# Reading a minibinder's interface with a Bacteroidota DUF4251 protein

A loop methionine marked the site on the target, a DUF4251 domain-containing protein from Bacteroidota. Both helices of the 73-residue starting minibinder leaned against it, and the second also lay across the neighboring strands. Every structure here, and every gain, loss or lack of change in binding, was a computational estimate rather than a measurement.

Target sequence: MITAISLRRLLLPVLLISSFTNLEAQSDTAVVRQQVEARKYTFIAQNAMPMRGRTVQLTSLYDLKITGDSVISALPYYGRAYSAPVNPSENGLNFTSVSFDYQVKYRKKRWEVSIKPKDVQRVSEMNLIIYSNGRASLQVTSNDRQPISFNGVLSSK

Starting binder: QERRQRMMEEFRDAFQNIMKKFMAVMKPIAKDGGDPDDEEDFIRDQMQQMMQMFMQWMRREMREEMERERQQQ

Structure prediction before any mutation:
Amino acid sequence: MITAISLRRLLLPVLLISSFTNLEAQSDTAVVRQQVEARKYTFIAQNAMPMRGRTVQLTSLYDLKITGDSVISALPYYGRAYSAPVNPSENGLNFTSVSFDYQVKYRKKRWEVSIKPKDVQRVSEMNLIIYSNGRASLQVTSNDRQPISFNGVLSSK
Amino acid sequence: QERRQRMMEEFRDAFQNIMKKFMAVMKPIAKDGGDPDDEEDFIRDQMQQMMQMFMQWMRREMREEMERERQQQ
């Protein structure tokens, strides 16, 4: 008798906890939405996927920072360049843009962020896909190089 | 002629690389018997992203080659 009553009382709190699991998922969505809409977040790259060759695991800090008025890229590049390698100092995806188009769409439970720098010569578009669990992917389209993808995570820093 | 042939080889190699990457990811998911709906949706989305990027790259390269040929005529 006591055991049966205690078991039913224990099950009620467990059921309520299960209901709150869905609320936490929506809370994660709201946090990501606020970061993306405020244009204040960092994509931390964990691996690079060039069009050809192996996926490269990244062991140094490489990131893309969106800071409201700026897009700051500190990313490596792996792949084939179509221009002659006249400028070896341009081997990475390192730049700061202070003039860019920024468009956000929420579709299929993810944010699709399009960033088109207007003041950067070699990068034409960056497409950032952000999931509610903090996973993210970045596609970089260059004017004179093969495109490259990165997988990583979003950070609020 | 040689440029066009190299371009087609580049497209083939890139497509094979994309497929290889997805097969490597799909193998652990199928073996572990995890939640296939959520993981399958994520894998499909990653595949679509890579294929879209590949298709955009291929279209750009073909357009640039056609422009190059027009300038030589």

Each variant was made from, and compared with, the incumbent, meaning the best design so far. Residues belong to the binder unless labelled as the target's.

## The strand face and the methionine loop

The first variant combined p.Ala14Gln and p.Phe42Met. In helix 1, Ala14 had rested on target Met51, the loop methionine; in helix 2, Phe42 had lain against target Tyr131 and Arg135. The predicted effect was unfavorable for binding. No reliable placement emerged, so the new contacts were unknown. Glutamine may have crowded the loop, or methionine may have poorly replaced a flat ring.

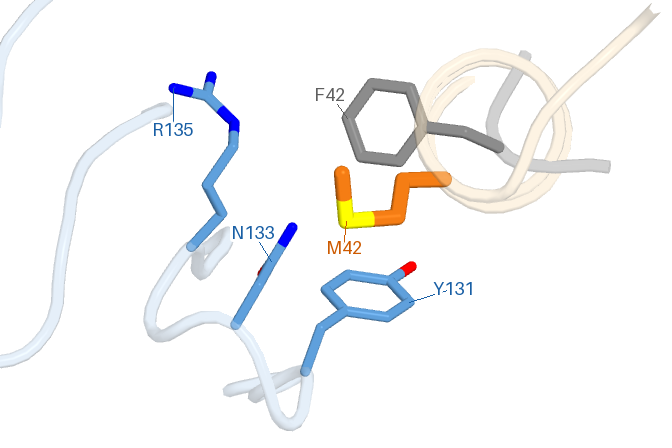
The p.Phe42Met site beside target Tyr131 and Arg135, with the old side chain gray, the new one orange and target residues blue. Each close-up shows one of several predicted models, with close polar atoms joined by dashes; the text goes by what most predictions agree on, which may be fewer bonds.

Next came p.Phe42Tyr, adding a hydroxyl to that ring, and p.Met53His. Met53 had nestled among target Gln139, Pro147, Ile148 and Ser149. According to the prediction, the pair made the binder far worse at holding the target. Its position became uncertain, perhaps because polar histidine suited that patch less than flexible, greasy methionine.

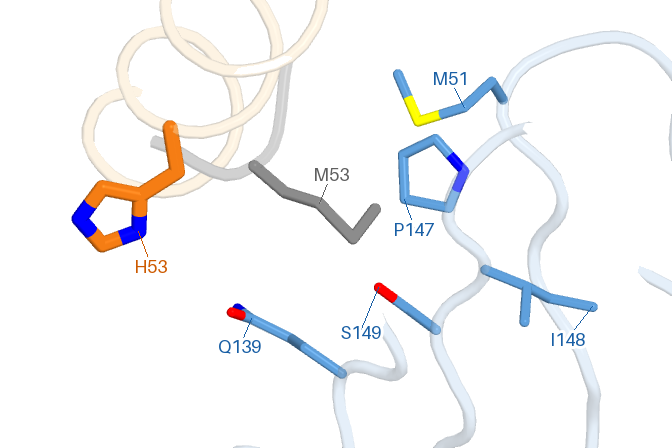
The p.Met53His site, overlaid on the earlier pose, with target Gln139, Pro147 and Ile148.

Another variant paired p.Met53Tyr, at the same patch, with p.Lys21Thr. Lys21 had stretched along target Met49 and Thr55 and hydrogen-bonded to the backbone of target Gly53. What happened to predicted binding was that it fell steeply. With no dependable structure, a bulky tyrosine and a threonine too short to reach the loop were both plausible causes.

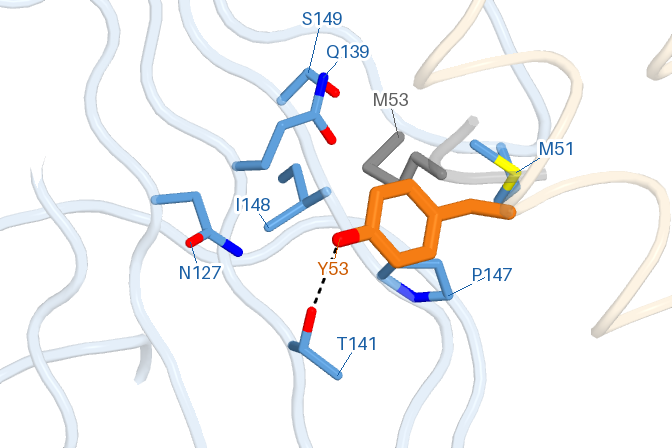
The p.Met53Tyr site among target Met51, Gln139, Pro147 and Ser149.

The mutations p.Asp13Ala and p.Gln46Arg followed. Asp13 had formed a salt bridge with target Arg52, and Gln46 a hydrogen bond with target Tyr131. The computed effect on binding was unfavorable, and the pose was unresolved. Both changes made the binder more positive, which may have suited this arginine-rich site poorly.

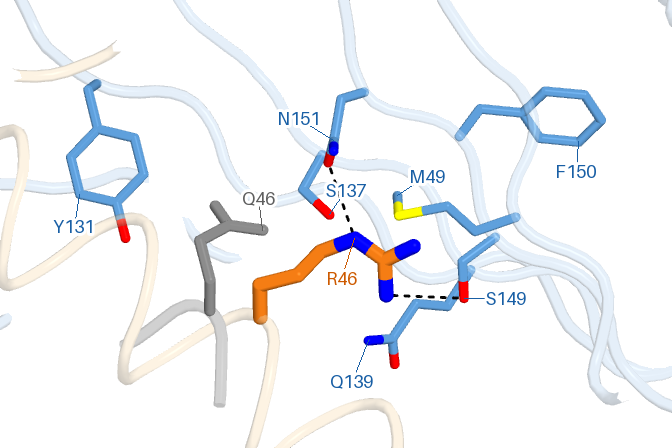
The p.Gln46Arg site facing target Tyr131, Ser137 and Asn151.

Then p.Asn17Ile accompanied p.Gln46Leu, again replacing the partner of target Tyr131. Asn17 had touched target Arg52 and hydrogen-bonded to the backbone of target Met51 and Gly53. The binder was predicted to hold the target far less well. It could not be placed confidently, but neither new side chain can form hydrogen bonds, a likely cost.

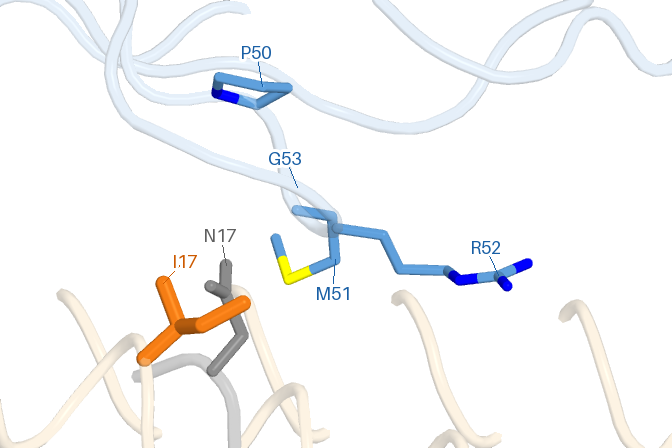
The p.Asn17Ile site beside target Met51, Arg52 and Gly53.

## Along helix 2

The next pair was p.Val25Asn and p.Glu61Arg. Val25 had made no lasting contact, and Glu61 had only grazed target Tyr82. Predicted binding went up, and this variant became the incumbent. Arg61 settled against target Tyr82, while Asn25 found no steady partner. Elsewhere, Ile18 gained contact with target Met51 as Trp57 lost it, and Gln49 added a hydrogen bond to target Gln139. The benefit may have come partly from this resettling.

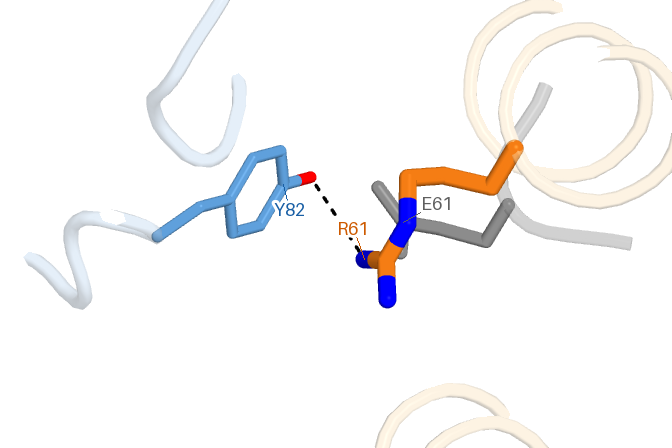
The p.Glu61Arg site next to target Tyr82.

On that background came p.Phe42Trp and p.Arg60Glu. Phe42 had still covered target Tyr131 and Arg135, and Arg60 had hydrogen-bonded to the backbone of target Ser142 and Asn143. The predicted effect was about neutral for binding, so neither was kept. Trp42 retained the ring's partners and reached target Asn151, whereas Glu60 lost touch with the target. A larger aromatic seemed tolerable, although a gain and a loss might have cancelled.

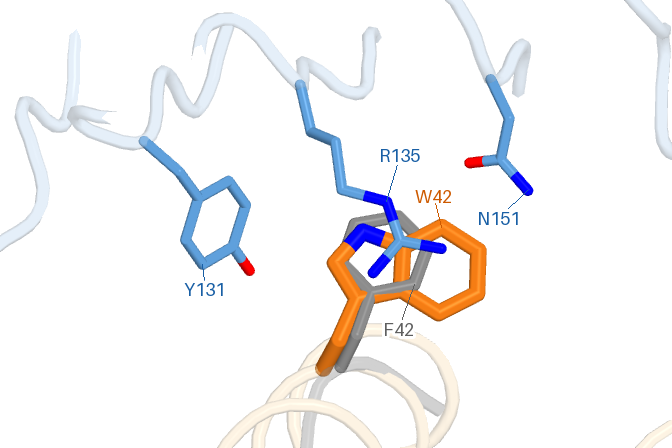
The p.Phe42Trp site with target Tyr131, Arg135 and Asn151.

The same ring was replaced in p.Phe42Gln, alongside p.Gln46Leu. In this incumbent, Gln46 had hydrogen-bonded to target Asn151. According to the prediction, the binder became worse at holding the target. No trustworthy pose resulted; the surface may have preferred the original arrangement, aromatic at 42 and polar at 46.

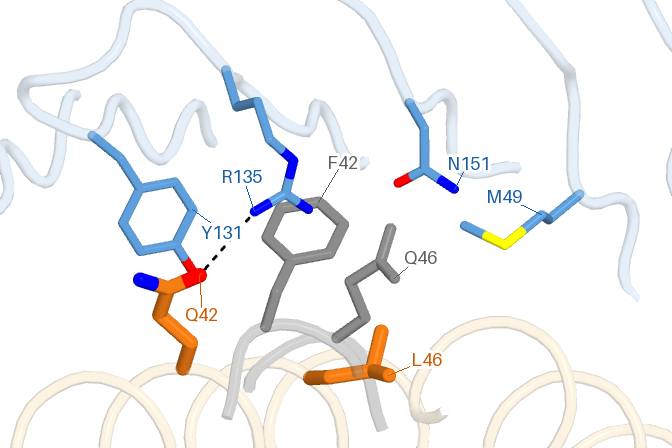
The p.Phe42Gln and p.Gln46Leu sites with target Tyr131, Arg135 and Asn151.

Farther along, p.Trp57Met was combined with the reversion p.Arg61Glu. Both old residues had touched target Tyr82, with Trp57 also hydrogen-bonding to it and covering target Gln146 and Pro147. Predicted binding stayed roughly put, and the incumbent remained. Met57 lay against target Met51, Gln146 and Pro147, and Glu61 hydrogen-bonded to target Tyr82 and Gln146, possibly compensating for the tryptophan's lost bond.

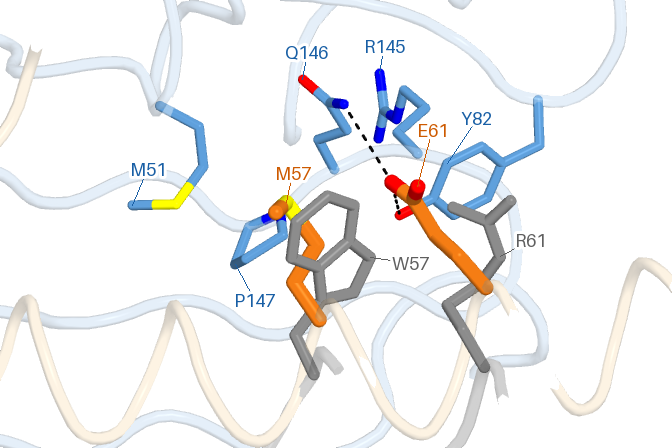
The p.Trp57Met and p.Arg61Glu sites with target Tyr82, Gln146 and Pro147.

## The basic edge and the flanking loops

Two acids were exchanged in p.Glu39Ile and p.Asp45Met. Glu39 had formed a salt bridge with target Arg135; Asp45 had formed one with target Arg110 and hydrogen-bonded to target Tyr131. The computed effect was strongly unfavorable for binding. The complex was poorly defined, and the loss of complementary charge was a likely reason.

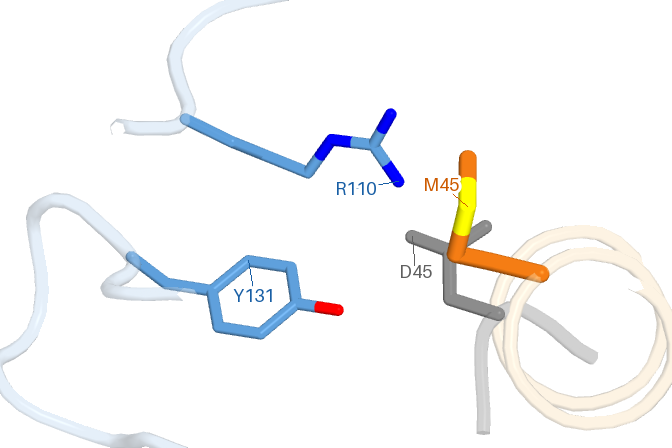
The p.Asp45Met site, overlaid on the earlier pose, with target Arg110 and Tyr131.

In helix 1, p.Ile18Asn came with p.Lys21Tyr. Ile18 had touched target Met51, while Lys21 had lain on target Met49 and bonded to the backbone of target Pro50 and Gly53. The binder's predicted hold became far weaker, with no reliable placement. Asparagine may have spoiled a hydrophobic contact, or tyrosine may have been too large beside the loop.

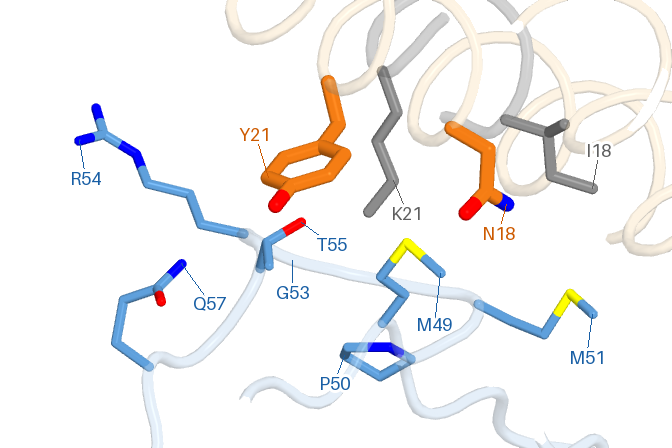
The p.Lys21Tyr and p.Ile18Asn sites, overlaid on the earlier pose, with target Met49, Met51 and Thr55.

Next, p.Lys27Ala changed a loop residue with no steady contact, while p.Trp57Met again replaced the ring beside target Tyr82, Gln146 and Pro147. Computed binding hardly moved, and neither was carried forward. Met57 kept contact with target Gln146 and Pro147, suggesting that hydrophobic coverage mattered more here than tryptophan itself.

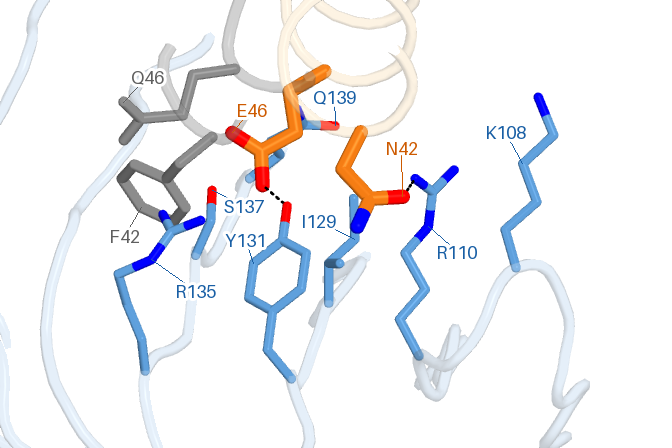
The p.Gln46Glu and p.Phe42Asn sites with target Arg110, Tyr131 and Arg135.



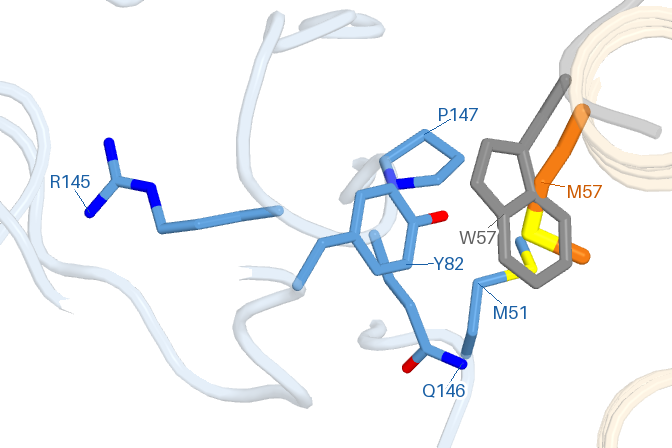
The p.Trp57Met site with target Tyr82, Gln146 and Pro147.

Just before that variant, p.Phe42Asn and p.Gln46Glu had been tried on the same incumbent, replacing the ring on target Tyr131 and Arg135 and the amide bonded to target Asn151. The predicted effect was strongly unfavorable for binding, and the pose was uncertain. Lost aromatic surface, or the loss of glutamine's hydrogen-bond donor, could have been responsible.

The mutations p.Asp45Asn and p.Gln49Lys lay one helical turn apart. Asp45 had paired with target Arg110; Gln49 had touched target Ile129 and hydrogen-bonded to target Tyr131, Ser137 and Gln139. According to the prediction, the binder became far worse at holding the target. New contacts could not be assigned, but removing an acid and adding a base near target Arg110 may have caused repulsion.

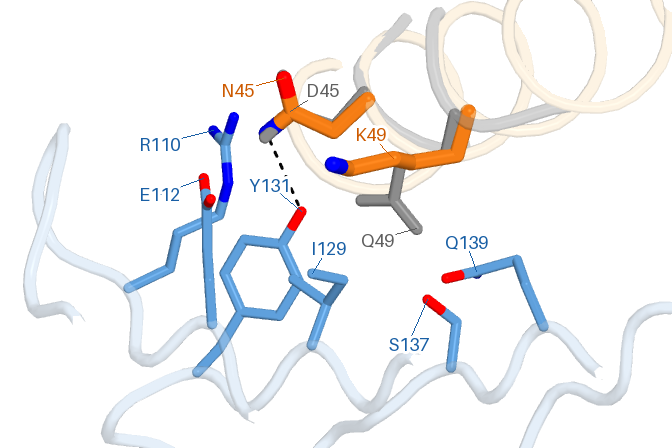
The p.Gln49Lys and p.Asp45Asn sites with target Arg110, Ile129 and Gln139.

Then p.Asp45Arg reversed the charge facing target Arg110, and p.Met50Ala shortened a residue that had rested on target Met49. Predicted binding dropped sharply, leaving no dependable pose. Every replacement of Asp45 had accompanied a large loss, which pointed to its salt bridge, though none was tested alone.

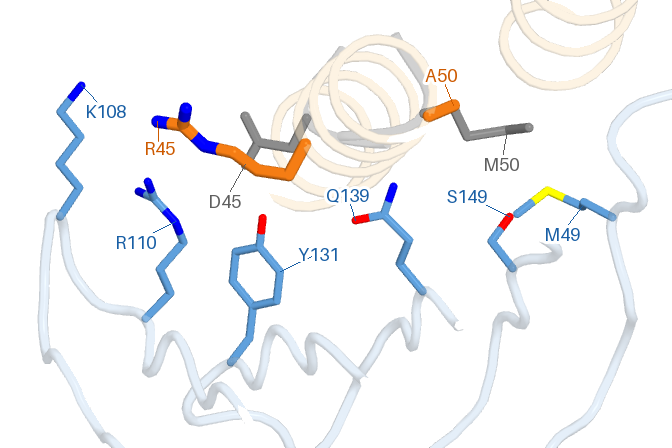
The p.Asp45Arg and p.Met50Ala sites with target Met49, Arg110 and Tyr131.

At the other end of the interface, p.Glu10Arg joined p.Arg61Gln. Glu10 had hydrogen-bonded to target Gln146, and Arg61 had leaned on target Tyr82. The modelled effect was strongly unfavorable for binding, with the binder's position unclear. Since position 61 had tolerated glutamate, suspicion fell more on Arg10, a positive charge near target Arg80.

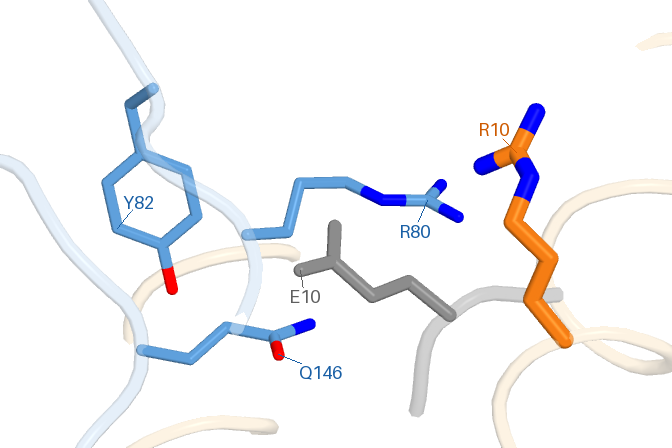
The p.Glu10Arg site with target Arg80, Tyr82 and Gln146.

Another variant carried p.Asp37Asn and p.Glu39Ile. Asp37 had lacked a steady partner, whereas Glu39 had paired with target Arg135. The binder was predicted to hold on far less well. No convincing pose emerged; the missing salt bridge or the reduced negative charge overall may have been to blame.

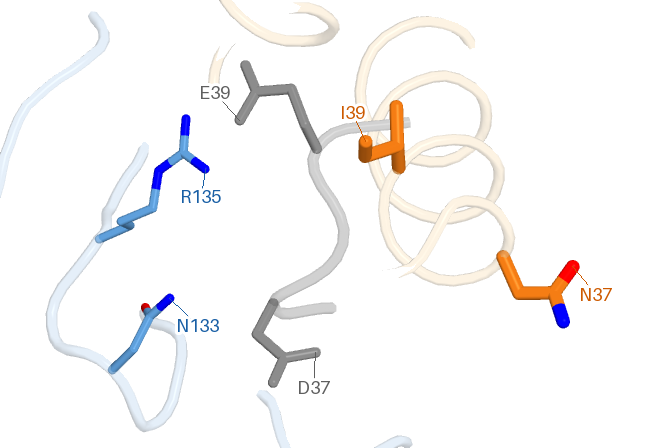
The p.Glu39Ile and p.Asp37Asn sites, overlaid on the earlier pose, with target Asn133 and Arg135.

## From the methionine loop to the central strands

The pair p.Lys21His and p.Asp41Leu came next. Lys21 had contacted target Met49 and the backbone of target Pro50 and Gly53; Asp41 had no regular contact. Predicted binding rose greatly, making this the incumbent. His21 lay against target Met49, Arg54 and Thr55, hydrogen-bonding to that threonine and the backbone of target Pro50. Phe22 also reached target Met49. A compact polar ring may have fitted where threonine and tyrosine had not. Leu41 made no steady contact, but an indirect contribution remained possible.

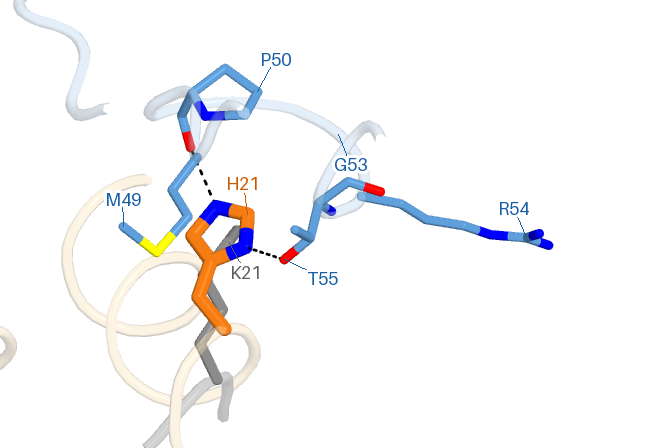
The p.Lys21His site with target Met49, Pro50, Arg54 and Thr55.

To that design were added p.Ile18Leu and p.Gln49Ile. Ile18 had touched target Met51, and Gln49 had bonded through its own backbone to target Gln139. The predicted effect was favorable for binding, and both were kept. Leu18 stayed on target Met51, and Ile49 pressed against target Gln139. The binder shifted: Leu41 met target Lys108 and Arg110, Asn25 hydrogen-bonded to target Asn151, and Glu10 left target Tyr82 and Gln146. The gain may have reflected this new seating, and neither mutation could be credited alone.

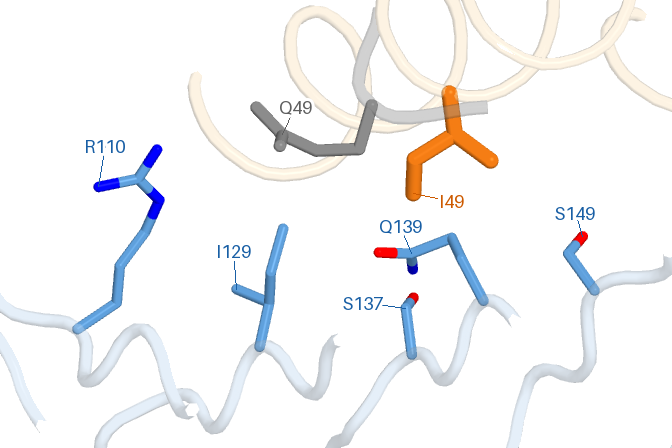
The p.Gln49Ile site with target Ile129, Ser137 and Gln139.

## The whole interface

The best design overall carried p.Ile18Leu, p.Lys21His, p.Val25Asn, p.Asp41Leu, p.Gln49Ile and p.Glu61Arg. It was predicted to bind far better than the starting design, with a confidently modelled interface.

Final binder: QERRQRMMEEFRDAFQNLMKHFMANMKPIAKDGGDPDDEELFIRDQMQIMMQMFMQWMRRRMREEMERERQQQ

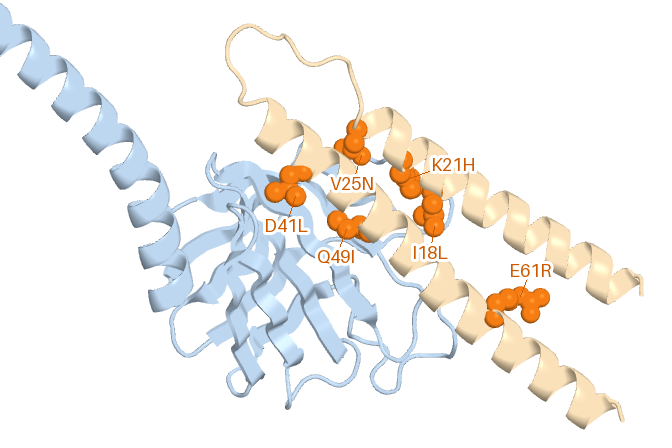
The final complex, with the target pale blue, the binder pale orange and side chains that differ from the start as orange spheres.

Along the target loop from Pro50 to Thr55, the predictions favored Asn17 for backbone hydrogen bonds, an aliphatic residue at 18 against target Met51, and histidine at 21. Across the strands, they favored phenylalanine or tryptophan at 42, a neutral amide at 46, isoleucine at 49 and flexible methionine at 53. At the basic edge, they favored acids at 39 and 45, facing target Arg135 and Arg110, with leucine fitting at 41. Position 57 accepted tryptophan or methionine, and 61 accepted either charge.

The predictions disfavored removing the acids at 39 and 45, adding positive charge at 10, 45, 46 or 49, putting rings at 53, and making 17 or 46 hydrophobic. Because mutations always came in pairs, each of these preferences remained an inference.